# Side-chain replacements in a minibinder against a helix-turn-helix regulator

The target is a helix-turn-helix transcriptional regulator from Eubacteriales.

Target sequence: MFPHIRSLREDRDLTQQQLADYLHISQATYSRYENGEMNIPNLTLKRLALFYNVSIDYLLEEEEDKT

Starting binder: PSEETRKELAEIARQEIIEKAQEILEKSEVLRNSKKVKRFYKWVNKSAKNKVKYANKTDDLDSLLELLNTVKFRLRLVEKRVKKLRAAQ

Predicted starting complex, target first:
Amino acid sequence: MFPHIRSLREDRDLTQQQLADYLHISQATYSRYENGEMNIPNLTLKRLALFYNVSIDYLLEEEEDKT
Amino acid sequence: PSEETRKELAEIARQEIIEKAQEILEKSEVLRNSKKVKRFYKWVNKSAKNKVKYANKTDDLDSLLELLNTVKFRLRLVEKRVKKLRAAQ
């Protein structure tokens, strides 16, 4: 689970559709990336890093799941 | 395209990045003091400045075209947010 990808979007008051538009993908595909239901392609990670002005490493930081 | 042509296109892209980034800074100014969009403002302002620095350090056309796409998209977001803020006033 990659919590920073969701928090970066929400903190900037952006919709999933806006991110999908930026990435030239469907909202459904973006939602699956954000929720960890699909692996995120390297190009998509580069574009997100550029968009948010963060490192790819930051995007890929995971939180420990709570039981 | 030739190496000469790529250098010319890269310089055109760099100049357009700088112009669009300046436009972001100017248009986003109305958002500076709004609590509702504080994080959005900080992000677009810092990012615009950072992208100008990066554009001035890179000579690669493909990198500059990708950067330009990002800056153009962010400019559209700023324009929409300013319109939204003004409609709420």

All structures and binding changes described here are computed predictions, not laboratory measurements.

## 1. F73L

In the starting design, the first reference, binder F73 on helix 3 lies against target D21, Y22 and F51. Within this binding region, F73L is predicted to disfavor binding strongly. The mutant has no reliable pose and is dropped. Leucine, though hydrophobic, may be too small to substitute for a flat ring beside two target aromatics.

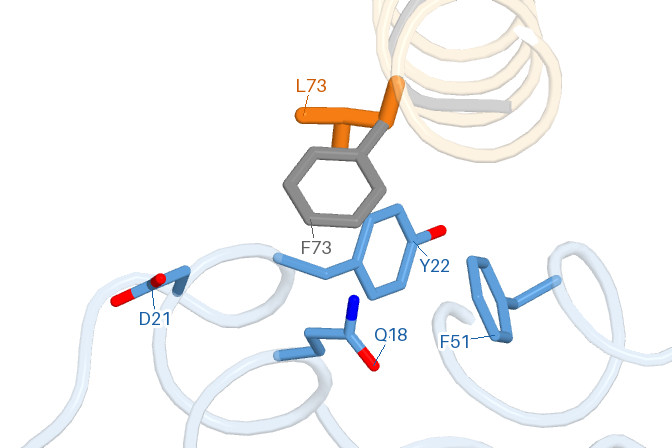
F73L overlaid on the reference pose near target Q18, D21, Y22 and F51, with the old side chain gray, the new one orange and target residues blue. Only one of the repeated predictions is pictured each time, with dashes for its possible hydrogen bonds; the text counts only contacts that most of the models share.

## 2. E66F/L77R

On helix 3, binder E66 forms a salt bridge with target R47, while L77 rests on target L14, Q18 and F51. Against the target, E66F/L77R makes for a much worse predicted binder, and is discarded. Again no dependable pose emerges. A charge on the largely nonpolar patch under position 77 could be costly, but the two replacements cannot be separated.

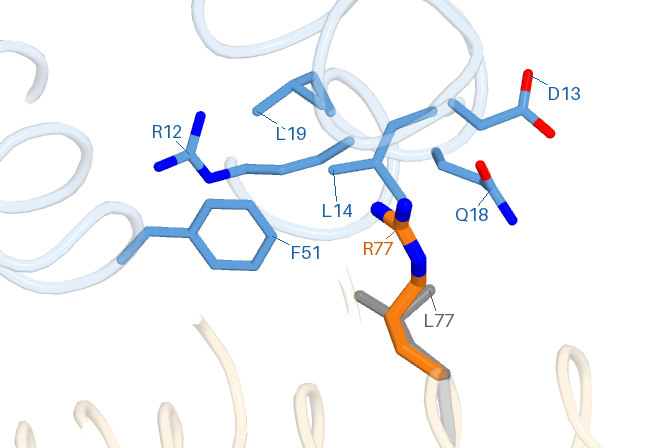
L77R overlaid on the reference pose near target L14, Q18 and F51.

## 3. E66W

This mutant changes only binder E66, the partner of target R47. E66W yields a far better binder in prediction and becomes the reference. The tryptophan hydrogen-bonds to target Y22 and packs against Y22, H24 and R47, while binder N50, Y54 and F73 gain contacts. Broad ring packing plausibly outweighs an exposed salt bridge, although removing the glutamate may itself help.

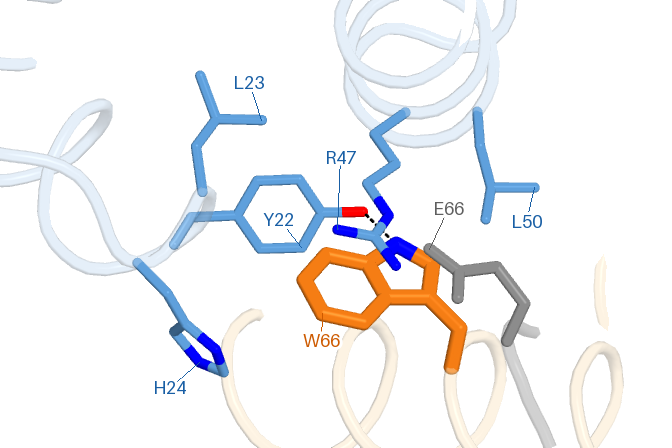
E66W with target Y22, L23, H24, R47 and L50.

## 4. E4A/R74M

Binder E4, on helix 1, has no lasting target contact; R74, on helix 3, hydrogen-bonds to the backbone of target F51. Were the binder to take on E4A/R74M, the expected result would be improved binding, so both are carried forward. A4 stays clear of the target and M74 only grazes F51. Binder R39 gains contacts with target E10 and D13, while W43 and N50 lose some of theirs. These shifts neither explain the gain clearly nor assign it to either replacement.

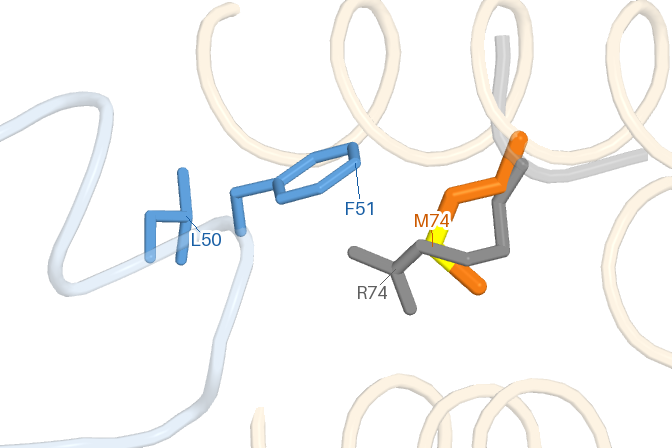
R74M with target L50 and F51.

## 5. W66N

In the current reference, binder W66 is modelled against target L43 and R47. Consider W66N, which tends to leave predicted binding alone; the reference keeps tryptophan. The asparagine only brushes target L50. That so small a residue suffices here suggests that the earlier gain was not due to ring packing alone.

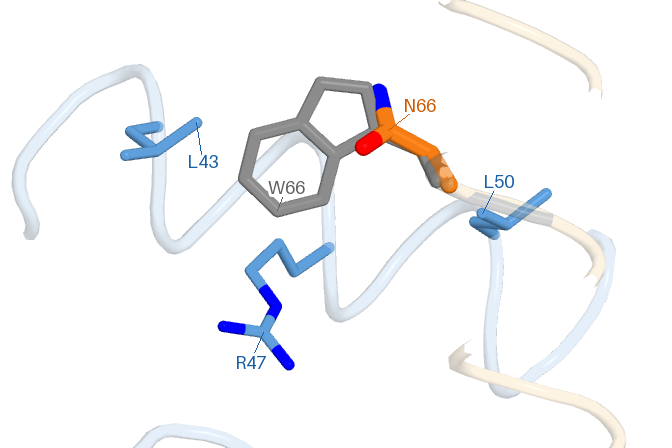
W66N with target L43, R47 and L50.

## 6. R81L

Binder R81, late in helix 3, hydrogen-bonds to the backbone of target D13 in a loop. In a word, the prediction for R81L is neutral, and arginine stays. Leucine scarcely reaches target Q18, and binder W43 and Y54 lose packing on target L14 and L50, respectively. The peripheral hydrogen bond seems dispensable, perhaps because water can replace it.

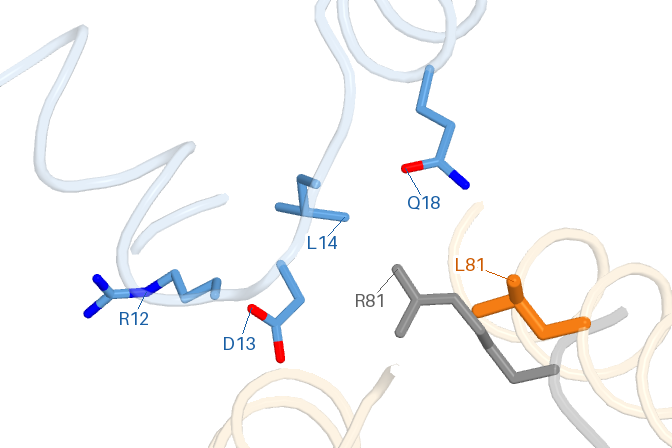
R81L with target R12, D13, L14 and Q18.

## 7. F73Y/L77Q

Binder F73 contacts target D21, Y22 and F51, and L77 contacts target Q18 and F51. At these interface positions, F73Y/L77Q is predicted to disfavor binding and is not kept. Both new residues hydrogen-bond to target Q18, the tyrosine through the target backbone. Y73 still packs on Y22 and F51, but position 77 loses F51. Polar bonds may repay lost hydrophobic contact poorly, though neither replacement is tested alone.

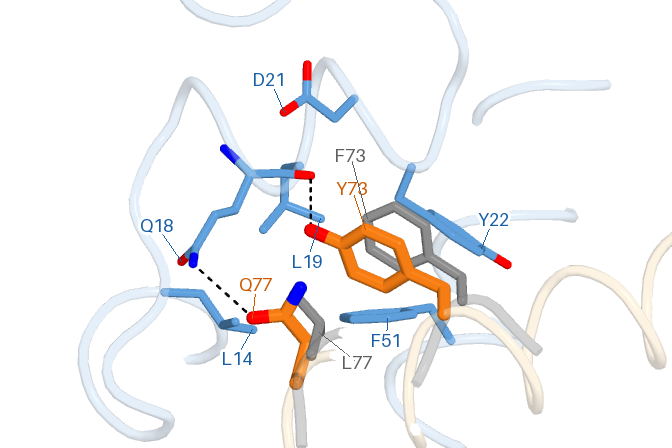
F73Y/L77Q with target Q18, D21, Y22 and F51.

## 8. S63G

Binder S63, on helix 3, makes no persistent contact with the target. S63G makes for a better predicted binder and joins the reference. Glycine makes no contact either, but binder W43 regains target Y52 and its hydrogen bond to the F51 backbone, and N50 bonds to target N53 again. Binder R39 releases target E10 and D13. The effect is presumably indirect, perhaps a small adjustment in how the helices sit.

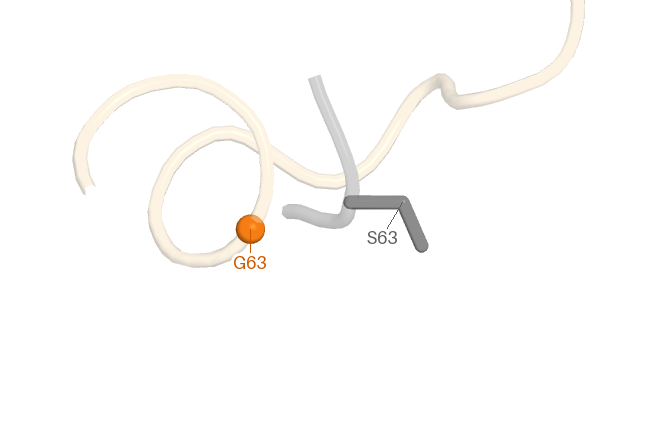
S63G, with no target residue close enough to be drawn.

## 9. R81I

Binder R81 now hydrogen-bonds to the backbones of target R12 and D13, and also packs and forms a salt bridge with D13. With R81I, predicted binding is essentially unchanged, and the reference stands. Isoleucine holds no steady contact, which supports the inference that this edge contributes little.

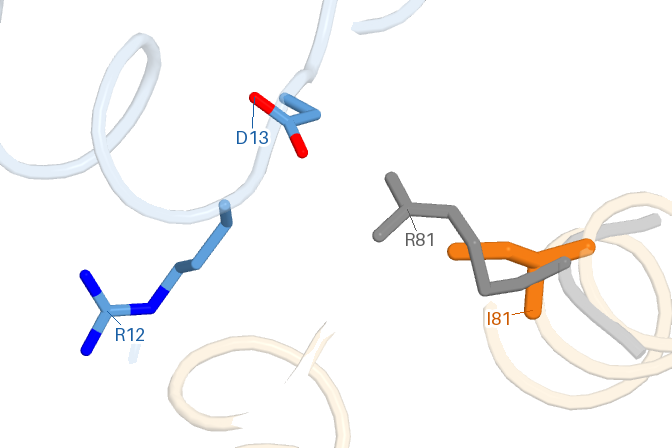
R81I with target R12 and D13.

## 10. N69G

Binder N69, on helix 3, lightly touches target Y22 and H24. Were it to become glycine, the expected result would be little change in binding, so asparagine remains. G69 has no stable contact, and neighboring T70 loses its packing on target L50. Such glancing contacts as N69 makes probably count for little.

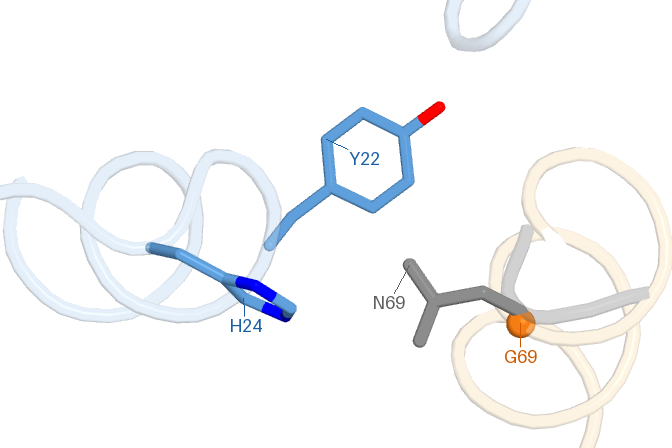
N69G with target Y22 and H24.

## 11. K46G/F73L

Binder K46, on helix 2, grazes target N53, while F73 covers target Q18, D21, Y22 and F51. Consider K46G/F73L, which greatly worsens predicted binding and is set aside. G46 still grazes N53, but L73 keeps only Y22 and F51, and binder W43, T70 and L77 each lose a hydrophobic contact. The first mutant points to F73L as the likely cause, although glycine could also destabilize helix 2.

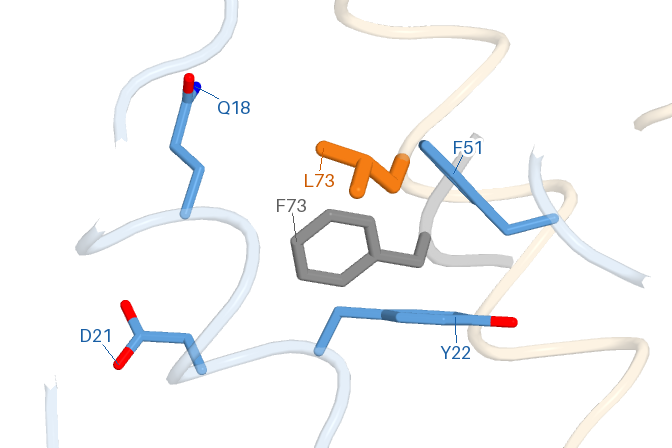
F73L with target Q18, D21, Y22 and F51.

## 12. K51Y

Binder K51, on helix 2, packs against target L50 and hydrogen-bonds to its backbone. The predicted verdict on K51Y is, in a word, better, and this mutant becomes the reference. Tyrosine keeps both interactions and adds a bond to the backbone of target F51, while binder N50 stops packing on target N53. A rigid ring tipped with a hydroxyl probably suits a site offering both nonpolar surface and accessible backbone.

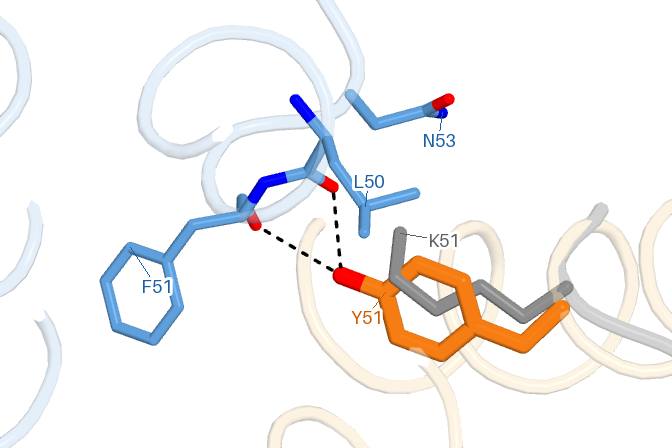
K51Y with target L50, F51 and N53.

## 13. Y51I/W66E

Binder Y51 engages target L50 and F51; W66 hydrogen-bonds to target Y22 and packs along Y22, L23, H24 and R47. Within the binding region, Y51I/W66E is expected to disfavor binding sharply, and the reference is retained. Isoleucine, shorter and lacking a hydroxyl, loses steady contact, while glutamate has only its salt bridge with R47. Both losses may matter, and the third mutant already favors tryptophan over glutamate.

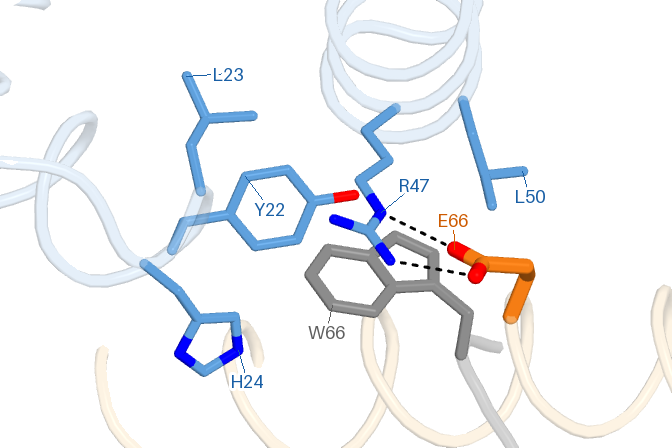
W66E with target Y22, L23, H24, R47 and L50.

## 14. W43F/F73H

Binder W43, on helix 2, sits among target R12, L14, F51 and Y52 and hydrogen-bonds to the F51 backbone. Binder F73 spans target Q18, D21, Y22 and F51. Against the target, W43F/F73H makes for a far worse predicted binder and is dropped. F43 preserves the packing but cannot donate the hydrogen bond, and the smaller, more polar H73 loses Q18 and F51. Binder Y51 also releases target L50, though R39 gains contacts. A looser hold around target F51 is a likely reason, but either replacement could be responsible.

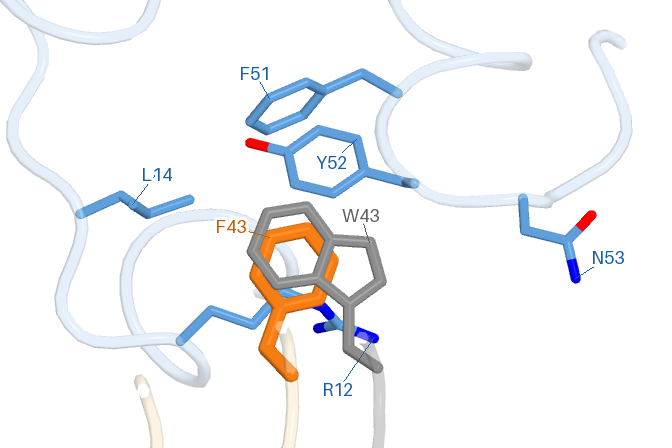
W43F with target R12, L14, F51, Y52 and N53.

## 15. K46F

Binder K46 has only marginal contact with target N53. K46F brings no appreciable change in predicted binding, and lysine is kept. The ring packs on N53, and binder S47 and Y51 gain hydrogen bonds to it, while T70 loses target L50. Extra contact with this polar loop residue apparently earns little, or is offset by that loss.

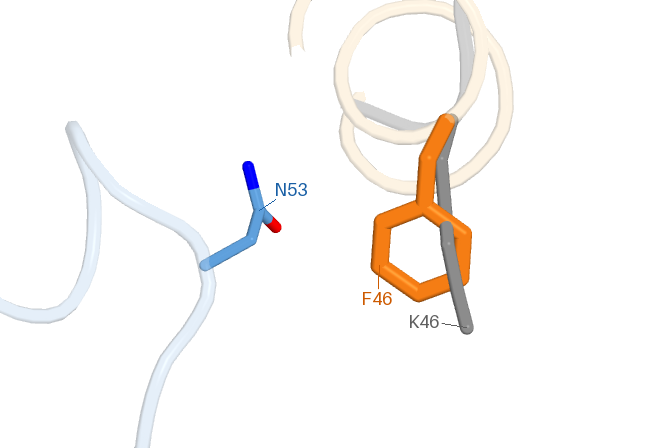
K46F with target N53.

## 16. W66F

Binder W66 lies along target Y22, L23, H24 and R47, hydrogen-bonded to Y22. Were the binder to take on W66F, the predicted result would be weaker binding, so tryptophan stays. Phenylalanine lacks the indole NH and packs instead on target L43, K46, R47 and L50. Aromatic bulk alone seems insufficient. Tryptophan and asparagine can both donate a hydrogen bond, but asparagine shows none to the target, so the contacts explain this preference only partly.

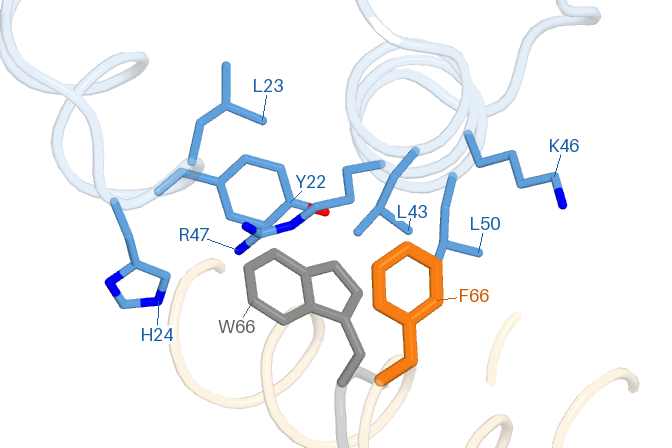
W66F with target Y22, H24, L43, K46, R47 and L50.

## The final design and what the target favors

The best design is the reference established by mutant 12, carrying E4A/K51Y/S63G/E66W/R74M. It is predicted to bind far better than the starting design, with a confidently modelled interface.

Final binder: PSEATRKELAEIARQEIIEKAQEILEKSEVLRNSKKVKRFYKWVNKSAKNYVKYANKTDDLDGLLWLLNTVKFMLRLVEKRVKKLRAAQ

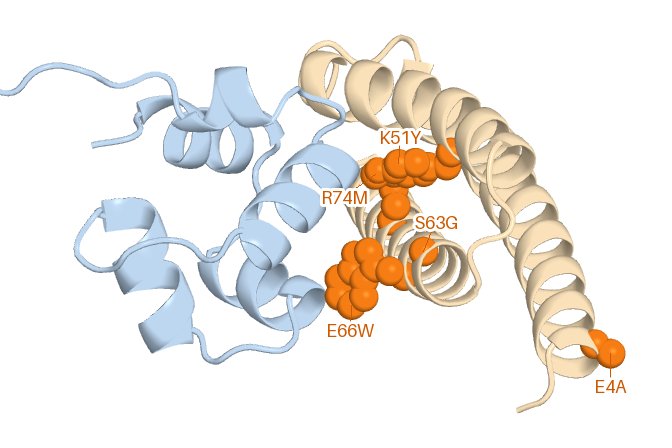
The final complex, with the target pale blue, the binder pale orange and side chains that differ from the start shown as orange spheres.

The predictions favor a binder that covers target L14, Y22, L50 and F51 with hydrophobic side chains from helices 2 and 3. Binder position 73 is best served by phenylalanine: leucine is strongly disfavored, and tyrosine and histidine appear only in poorer double mutants. Tyrosine at 51 and tryptophan at 66 combine packing with hydrogen bonding, although asparagine matches tryptophan in an earlier reference. W43 and L77 are worth keeping, on the evidence of their contacts and of paired replacements only.

Away from this core, the predictions favor G63 and the A4/M74 pair for reasons that remain unclear, and tolerate the single replacements at binder positions 46, 69 and 81. They argue against glutamate or phenylalanine at 66, against shrinking the ring at 73 and, more tentatively, against polar or charged residues at 77.